Scientist: The target, a bacterial BolA family transcriptional regulator, has a single cysteine, and it sits in a helix at the site facing our antibody Fv.

The target sequence is MNYVHKIDKLLRECFEPIFLEVIDESELHRGHTGFKEGTQTHFKILISAKIFEKMPRVARERAIHKALGSSIMQDIHALSIKFQ

The starting Fv is VH: DVQLQESGPSLVKPSQTLSLTCSVTGDSIIFFQWSWIRKFPGNRLEYMGFVGVSGSTHYNPSLKSRISITRDTSKNQYYLDLNSVTTEDTATYYCANHQLEYWGQGTLVTVSA VL: DIVLTQSPATLSVTPGNSVSLSCRASQSVSDELHWYQQKSHESPRLLIKYASSRESGIPSRFSGSGSGTDFTLSINSVETEDFGMYFCQQSETRPYTFGGGTKLEIK

Predicted complex (target, then binder):
Amino acid sequence: MNYVHKIDKLLRECFEPIFLEVIDESELHRGHTGFKEGTQTHFKILISAKIFEKMPRVARERAIHKALGSSIMQDIHALSIKFQ
Amino acid sequence: DVQLQESGPSLVKPSQTLSLTCSVTGDSIIFFQWSWIRKFPGNRLEYMGFVGVSGSTHYNPSLKSRISITRDTSKNQYYLDLNSVTTEDTATYYCANHQLEYWGQGTLVTVSA
Amino acid sequence: DIVLTQSPATLSVTPGNSVSLSCRASQSVSDELHWYQQKSHESPRLLIKYASSRESGIPSRFSGSGSGTDFTLSINSVETEDFGMYFCQQSETRPYTFGGGTKLEIK
């Protein structure tokens, strides 16, 4: 399963971002709680979208979590979001 | 938790507009992407389309000239309008989130003269 | 549109036995294939996302496998509550489409 591709696809579909980069950071957390060798556990999202200009940060994060859905959210250990 | 409930007429005449409401409780609809799906007699399911957070819409091309999905954030509702219906539009209509994880109970709409 | 062909159309089984339901796509959908159960008078229930990822609260006797064009939903040791309709759905290419369904019924 390629979570980088799935996250990228869902966020583009839901928010029409001006900029989007999805990064698998799982190797950066080797040796930490939740790390599993050969799995995709830690992700960073860099995103900007026109709709976010009307939303406080908490609302943006909730909308992103809902766009990804429960299946992806239950499988990953950490998600970091940076708004551009 | 988020819950969805469809409402609207159970009978619509041919050539009219079928209009349905999805009432959402448990969270604000502004944070979600919302879909309409229908199930025809004979168990065939059709994905009709969705509205995203930006208010942009994505429709099944088979319905593009007839379908409209809209929202009213003040009422926490989103809507389906299907124009110029025929008896072939008789189906059970469901509202659901974009990920199709949460579904309403469904409402049967019969199109008949 | 991507056509999803489910087989068999009807599957009769004695509780306790295991079954496999097939979904074949007209072109590759990668792993963007999802499985739903719908019992009489109920809404569809998501079972499996992304070919093999079981949803929270779904019994472990349900499992999914496959990628590309050929997918299988397996139910190990069918229970009486499992009878109903099963649908596959793809989200690789818009419009999203559903299979025609498999009816699982008591033998």

Numbering runs sequentially along each chain, not by an antibody scheme. What surrounds that cysteine?

Colleague: Target Cys14 lies on a mostly helical surface, with Glu13 and Phe15 beside it and the basic Lys6, Lys9, Arg62 and Lys66 elsewhere in the site. All structures and binding effects here are predicted, not measured.

Scientist: Does heavy-chain p.Phe32Tyr, in CDR-H1, improve complementarity with the target?

Colleague: Yes, predicted binding improves, and this becomes the parent sequence for the next step. Either ring packs against target Lys66, and light-chain Tyr50 gains contact with target Ser71. A hydroxyl may suit the lysine's polar surroundings, but the contacts show no clear cause.

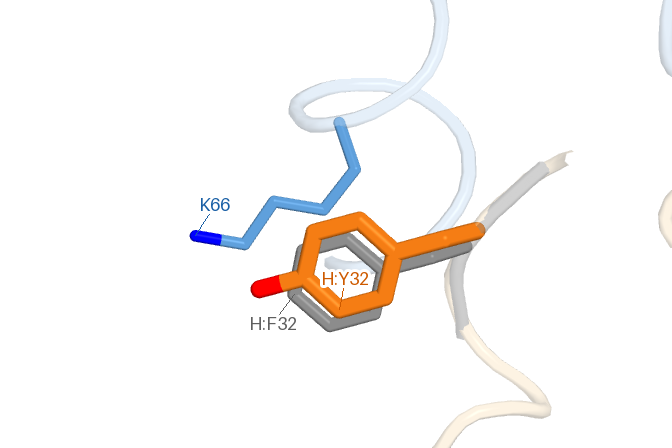
Heavy-chain p.Phe32Tyr beside target Lys66, with the old side chain gray, the new one orange and target residues blue. In every panel, a dashed line is a polar contact in that particular model; the description keeps to bonds found in a majority of the models.

Scientist: Does heavy-chain p.Phe31Leu, next door, favour or disfavour binding?

Colleague: It is predicted to do neither, so the parent sequence stays. Leucine covers target Ala59, Arg62 and Ala63 as phenylalanine does. This patch seems to accept a sizeable hydrophobic side chain without needing a ring.

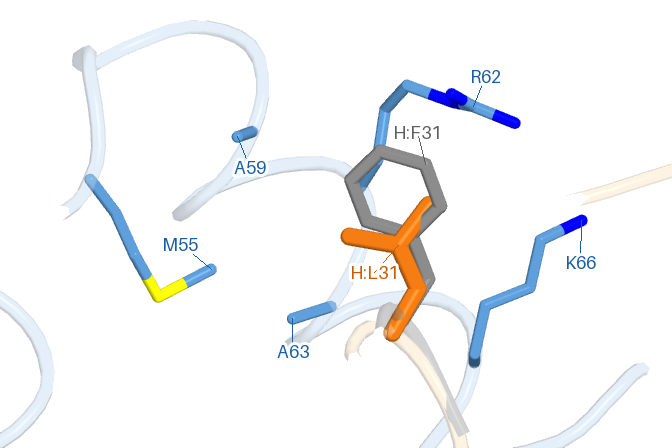
Heavy-chain p.Phe31Leu with target Ala59, Arg62 and Ala63.

Scientist: Is heavy-chain p.Asp27Thr, also in CDR-H1, predicted to strengthen or weaken binding?

Colleague: To weaken it, so it is dropped. Aspartate forms a salt bridge with target Arg62, whereas neutral threonine only grazes the arginine. Losing that charge pair probably outweighs a new contact between heavy-chain Val53 and target Cys14.

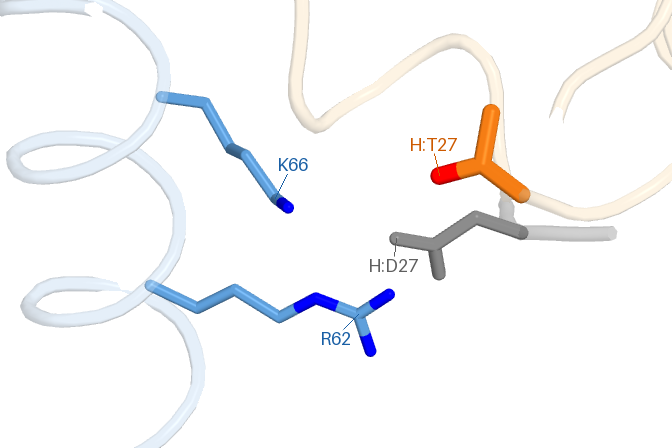
Heavy-chain p.Asp27Thr near target Arg62 and Lys66.

Scientist: Will the target be bound less tightly after heavy-chain p.Tyr32Phe with light-chain p.Tyr50Asn?

Colleague: Yes, far less tightly in the prediction, and neither is kept. The heavy-chain mutation undoes our earlier gain, though it still contacts target Lys66. In CDR-L2, Tyr50 spans target Met1, Lys6, Ser71 and Ile72. The smaller asparagine keeps the first two and hydrogen-bonds to Lys6, but loses the others. That lost coverage plausibly adds to the cost, although other contacts shift too and this mutation is not tested alone.

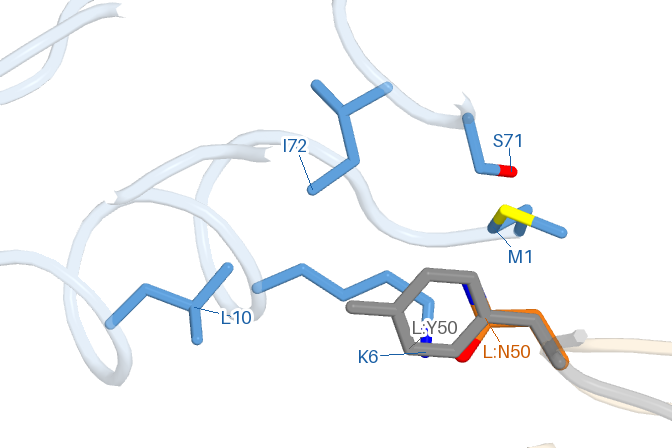
Light-chain p.Tyr50Asn with target Met1, Lys6, Ser71 and Ile72.

Scientist: Does heavy-chain p.Gln33Tyr make for a better fit?

Colleague: No, predicted binding worsens sharply, and glutamine stays. Both residues rest against target Cys14 from CDR-H1, and tyrosine even adds a hydrogen bond to its backbone. The contacts don't explain the loss, though a rigid ring may be too bulky here.

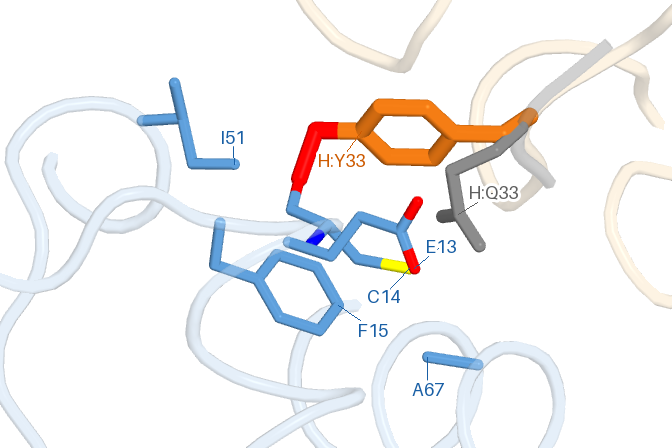
Heavy-chain p.Gln33Tyr near target Glu13, Cys14 and Phe15.

Scientist: How does light-chain p.Asp31Gly, in CDR-L1, bear on binding?

Colleague: It disfavours binding in the model and is set aside. Aspartate pairs with target Lys6, while glycine has no side chain and makes no lasting contact. Neighbouring light-chain Glu32 also pairs with that lysine, but one acid apparently does less than two.

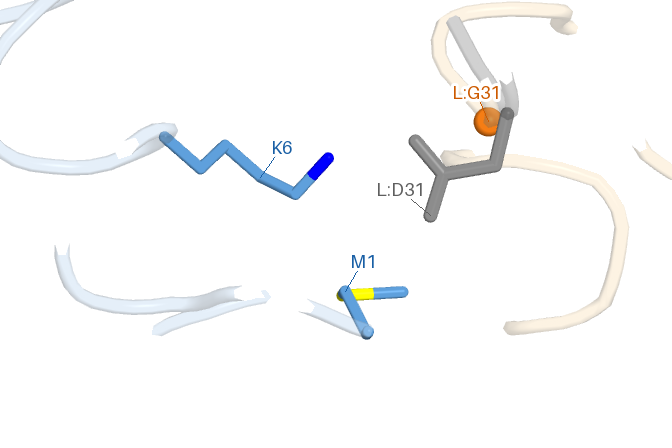
Light-chain p.Asp31Gly near target Met1 and Lys6.

Scientist: Would light-chain p.Asp31Phe strengthen or weaken it?

Colleague: It is predicted to weaken it, so aspartate remains. The ring finds target Met1 but gives up the salt bridge to Lys6. With a tiny residue and a large one both losing, the missing charge is the likeliest common cause.

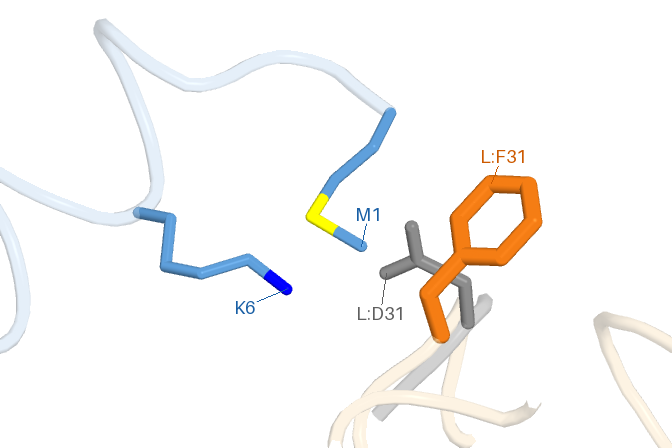
Light-chain p.Asp31Phe near target Met1 and Lys6.

Scientist: Is the target held less tightly after heavy-chain p.Gly52Thr and p.Val53Trp, in CDR-H2?

Colleague: Yes, less tightly by prediction, and the pair is discarded. Glycine only brushes target Cys14, and threonine does little more with Glu13 and Cys14. Valine packs against target Phe15 and shares a backbone hydrogen bond with Cys14. Tryptophan keeps Phe15 and reaches target Ile51, Met55 and Ala63, but that bond disappears. Added bulk may displace the loop, though either mutation could be responsible.

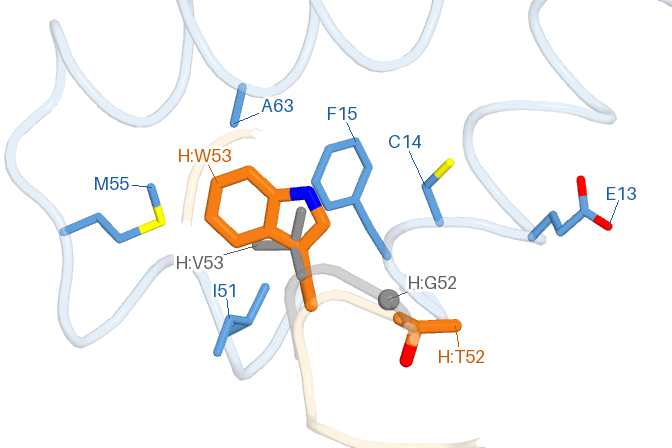
Heavy-chain p.Gly52Thr and p.Val53Trp with target Cys14, Phe15, Ile51, Met55 and Ala63.

Scientist: Does heavy-chain p.Ser56Glu, combined with light-chain p.Asp31Phe, improve complementarity?

Colleague: No, computed binding worsens, and the parent sequence stands. Serine in CDR-H2 hydrogen-bonds to target Glu16, whereas glutamate puts one negative charge against another. That looks unfavourable, but the phenylalanine, again trading target Lys6 for Met1, already loses alone, so the glutamate's share is unclear.

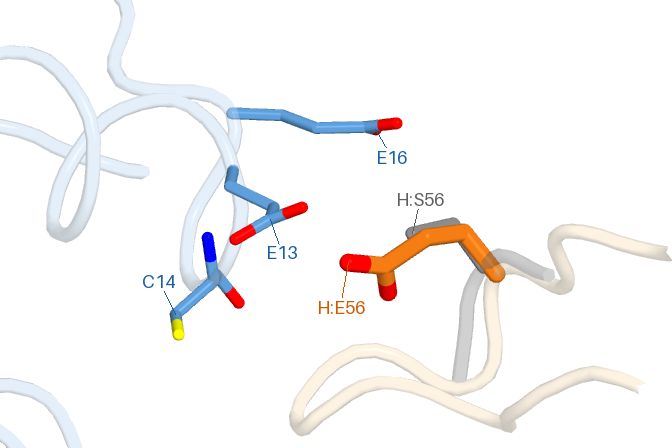
Heavy-chain p.Ser56Glu near target Glu13, Cys14 and Glu16.

Scientist: Is heavy-chain p.Phe31Asp favourable or unfavourable?

Colleague: Unfavourable, according to the prediction, so phenylalanine stays. Aspartate gains a salt bridge with target Arg62 but uncovers Ala59 and Ala63. Since leucine keeps those contacts and is tolerated, hydrophobic coverage seems worth more here than another charge pair.

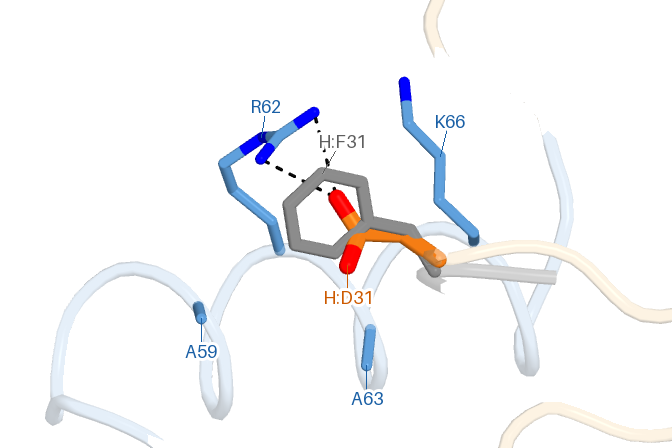
Heavy-chain p.Phe31Asp with target Ala59, Arg62 and Ala63.

Scientist: Do heavy-chain p.Asp27Leu and light-chain p.Ser53Asn together strengthen or weaken binding?

Colleague: They are predicted to weaken it, and the pair is not kept. Leucine abandons the salt bridge to target Arg62 and merely skims Lys66, while heavy-chain Phe31 also loses Arg62. In CDR-L2, serine hardly reaches the target, whereas asparagine hydrogen-bonds to target Tyr3, Ser71 and Asp75. The threonine result makes the lost aspartate the main suspect, but this step cannot separate the two.

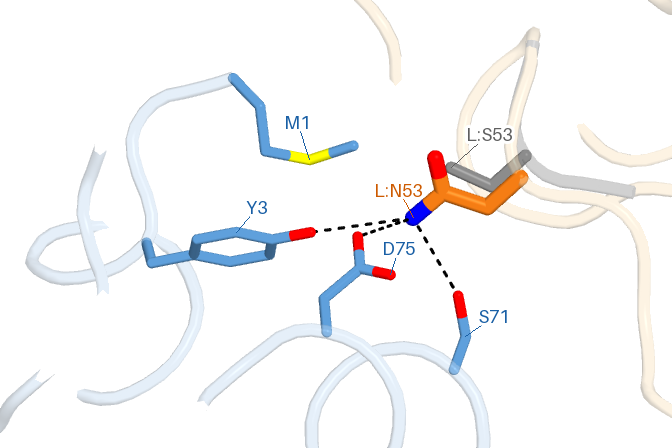
Light-chain p.Ser53Asn with target Tyr3, Ser71 and Asp75.

Scientist: Does light-chain p.Arg94Glu, in CDR-L3, loosen the hold on the target?

Colleague: No, the predicted hold is about equally tight, and arginine stays. It forms a salt bridge with target Glu13 in the starting model but is only in glancing contact in the parent sequence, which may be why it is replaceable. Glutamate brings a like charge near Glu13, perhaps offset by new packing of heavy-chain Gln33 and Ser54 against target Ala67 and Ile51, respectively.

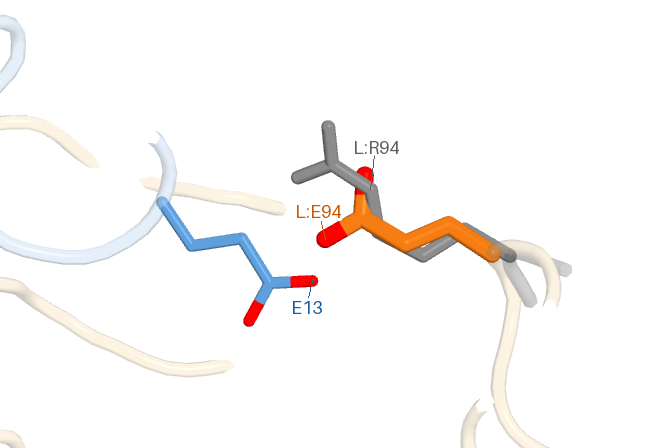
Light-chain p.Arg94Glu beside target Glu13.

Scientist: Does heavy-chain p.Asp27Asn complement the target better?

Colleague: No, modelled binding is much worse, so it is dropped. Asparagine has nearly the same shape and still hydrogen-bonds to target Arg62, but cannot form a salt bridge. Every neutral replacement so far points to the charge mattering, although the contacts don't say why asparagine fares worse than threonine.

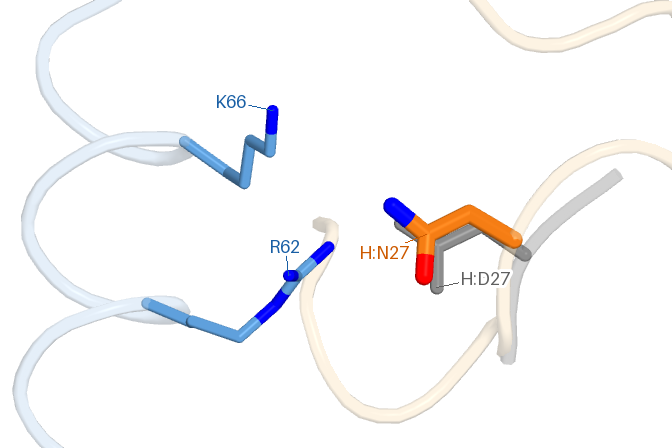
Heavy-chain p.Asp27Asn near target Arg62 and Lys66.

Scientist: Does heavy-chain p.Val53Leu help or hinder binding?

Colleague: Neither, in the prediction, and valine remains. Leucine packs against target Cys14, Phe15 and Ile51 but lacks valine's backbone hydrogen bond to Cys14. The two changes may cancel, so losing that bond need not be costly in itself.

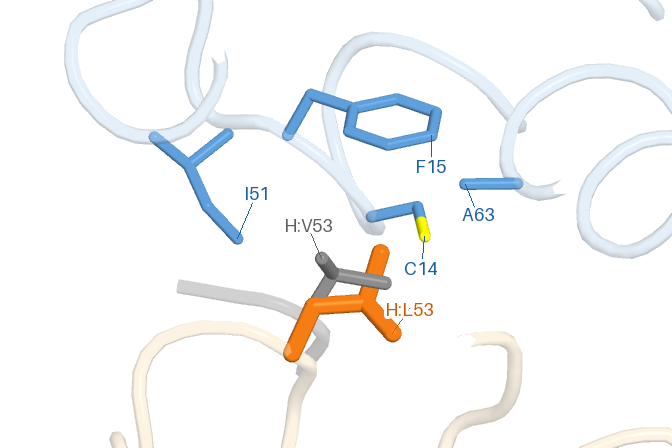
Heavy-chain p.Val53Leu with target Cys14, Phe15 and Ile51.

Scientist: Is heavy-chain p.Gln99Leu with light-chain p.Ser53Asn expected to strengthen or weaken binding?

Colleague: To strengthen it, and both enter the parent sequence. In CDR-H3, glutamine hydrogen-bonds to the backbone of target Ala67 and packs against Gly69, while leucine sits only loosely by target Leu10 and Lys66 through Gly69. The light-chain asparagine turns serine's faint contacts into hydrogen bonds with target Ser71 and Asp75. Those bonds may help, or leucine may suit its partly nonpolar surroundings, but neither mutation is tested alone.

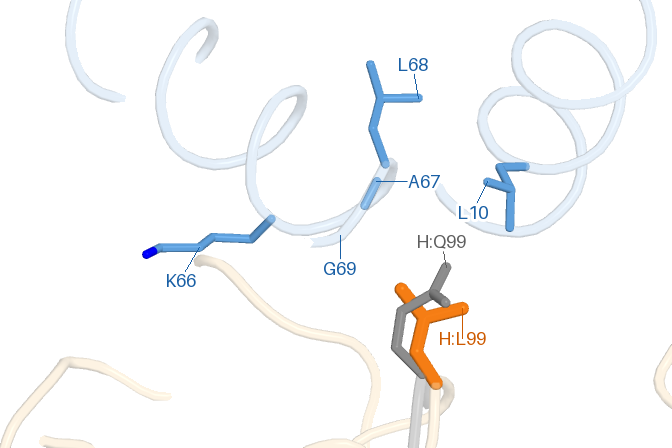
Heavy-chain p.Gln99Leu with target Leu10, Lys66, Ala67, Leu68 and Gly69.

Scientist: Will the target be bound less tightly after heavy-chain p.Gly52Asn?

Colleague: No, more tightly in the model, and it joins the parent sequence. Glycine makes no consistent contact. Asparagine packs against target Cys14 and hydrogen-bonds to Glu16 and to the backbone of Glu13 and Cys14. Heavy-chain Val53 also gains packing on that cysteine, and heavy-chain Ser54 bonds to the backbone of target Phe15. The amide seems to anchor CDR-H2 at the helix end, where backbone groups are available, making bonds that threonine does not.

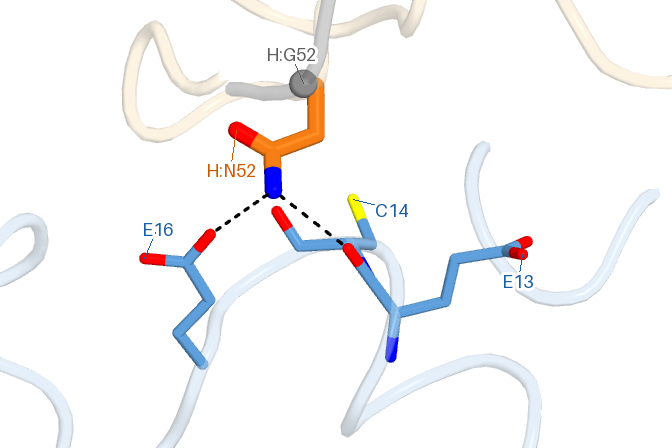
Heavy-chain p.Gly52Asn with target Glu13, Cys14 and Glu16.

Scientist: Do light-chain p.Glu55Asp and p.Ser56Asn, in CDR-L2, improve complementarity?

Colleague: No, predicted binding is essentially unchanged, and neither is adopted. The shorter aspartate loses glutamate's hydrogen bond to target Ser70, and position 56 only skirts target Gln74 with either side chain. This edge of the interface appears forgiving.

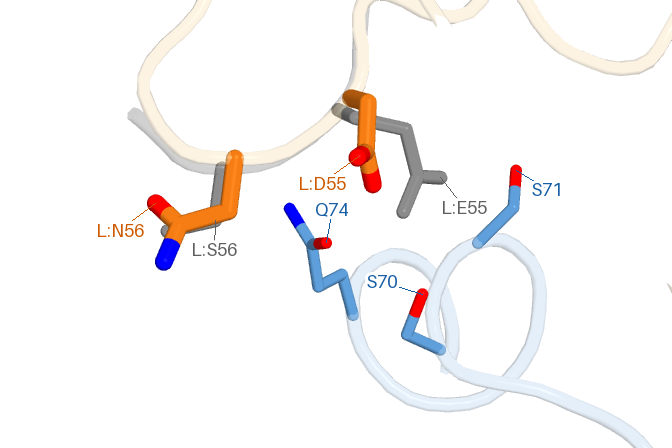
Light-chain p.Glu55Asp and p.Ser56Asn near target Ser70, Ser71 and Gln74.

Scientist: Which design comes out best overall?

Colleague: The one carrying heavy-chain p.Phe32Tyr, p.Gly52Asn and p.Gln99Leu with light-chain p.Ser53Asn. It is predicted to bind far better than the start, with a confidently modelled interface.

Its sequence is VH: DVQLQESGPSLVKPSQTLSLTCSVTGDSIIFYQWSWIRKFPGNRLEYMGFVNVSGSTHYNPSLKSRISITRDTSKNQYYLDLNSVTTEDTATYYCANHLLEYWGQGTLVTVSA VL: DIVLTQSPATLSVTPGNSVSLSCRASQSVSDELHWYQQKSHESPRLLIKYASNRESGIPSRFSGSGSGTDFTLSINSVETEDFGMYFCQQSETRPYTFGGGTKLEIK

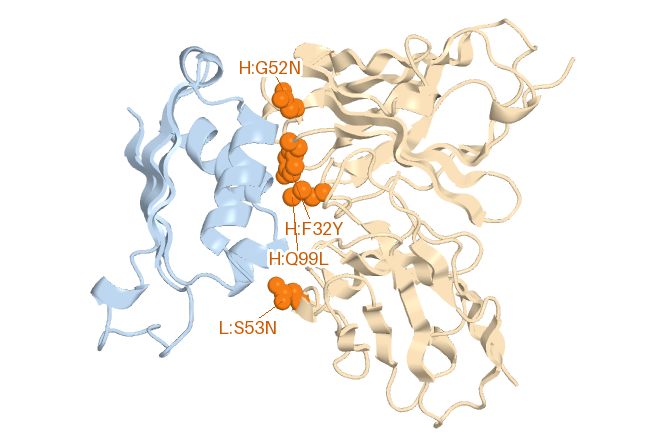
The final complex, with the target pale blue, the binder pale orange and side chains that differ from the start as orange spheres.

Scientist: So what does this target want from a binder?

Colleague: The predictions favour acids facing its basic residues: heavy-chain Asp27 for target Arg62, and light-chain Asp31 for Lys6. Light-chain Glu32 and Glu92 also pair with target Lys6 and Lys9, though neither is varied. They favour phenylalanine or leucine at heavy-chain 31 over the target's alanines, tyrosine at heavy-chain 32 against its Lys66, and probably the broad ring of light-chain Tyr50.

Around target Cys14, they favour asparagine at heavy-chain 52 to bond with the backbone, glutamine at 33, and valine or leucine at 53. Heavy-chain Leu99 and light-chain Asn53 are supported only as a pair.

They argue against neutralising either aspartate, putting an acid at heavy-chain 31 or tyrosine at 33, and enlarging heavy-chain 52 and 53 together to threonine and tryptophan. A new hydrogen bond or salt bridge is no assurance of better predicted binding when it costs an existing charge pair or hydrophobic coverage.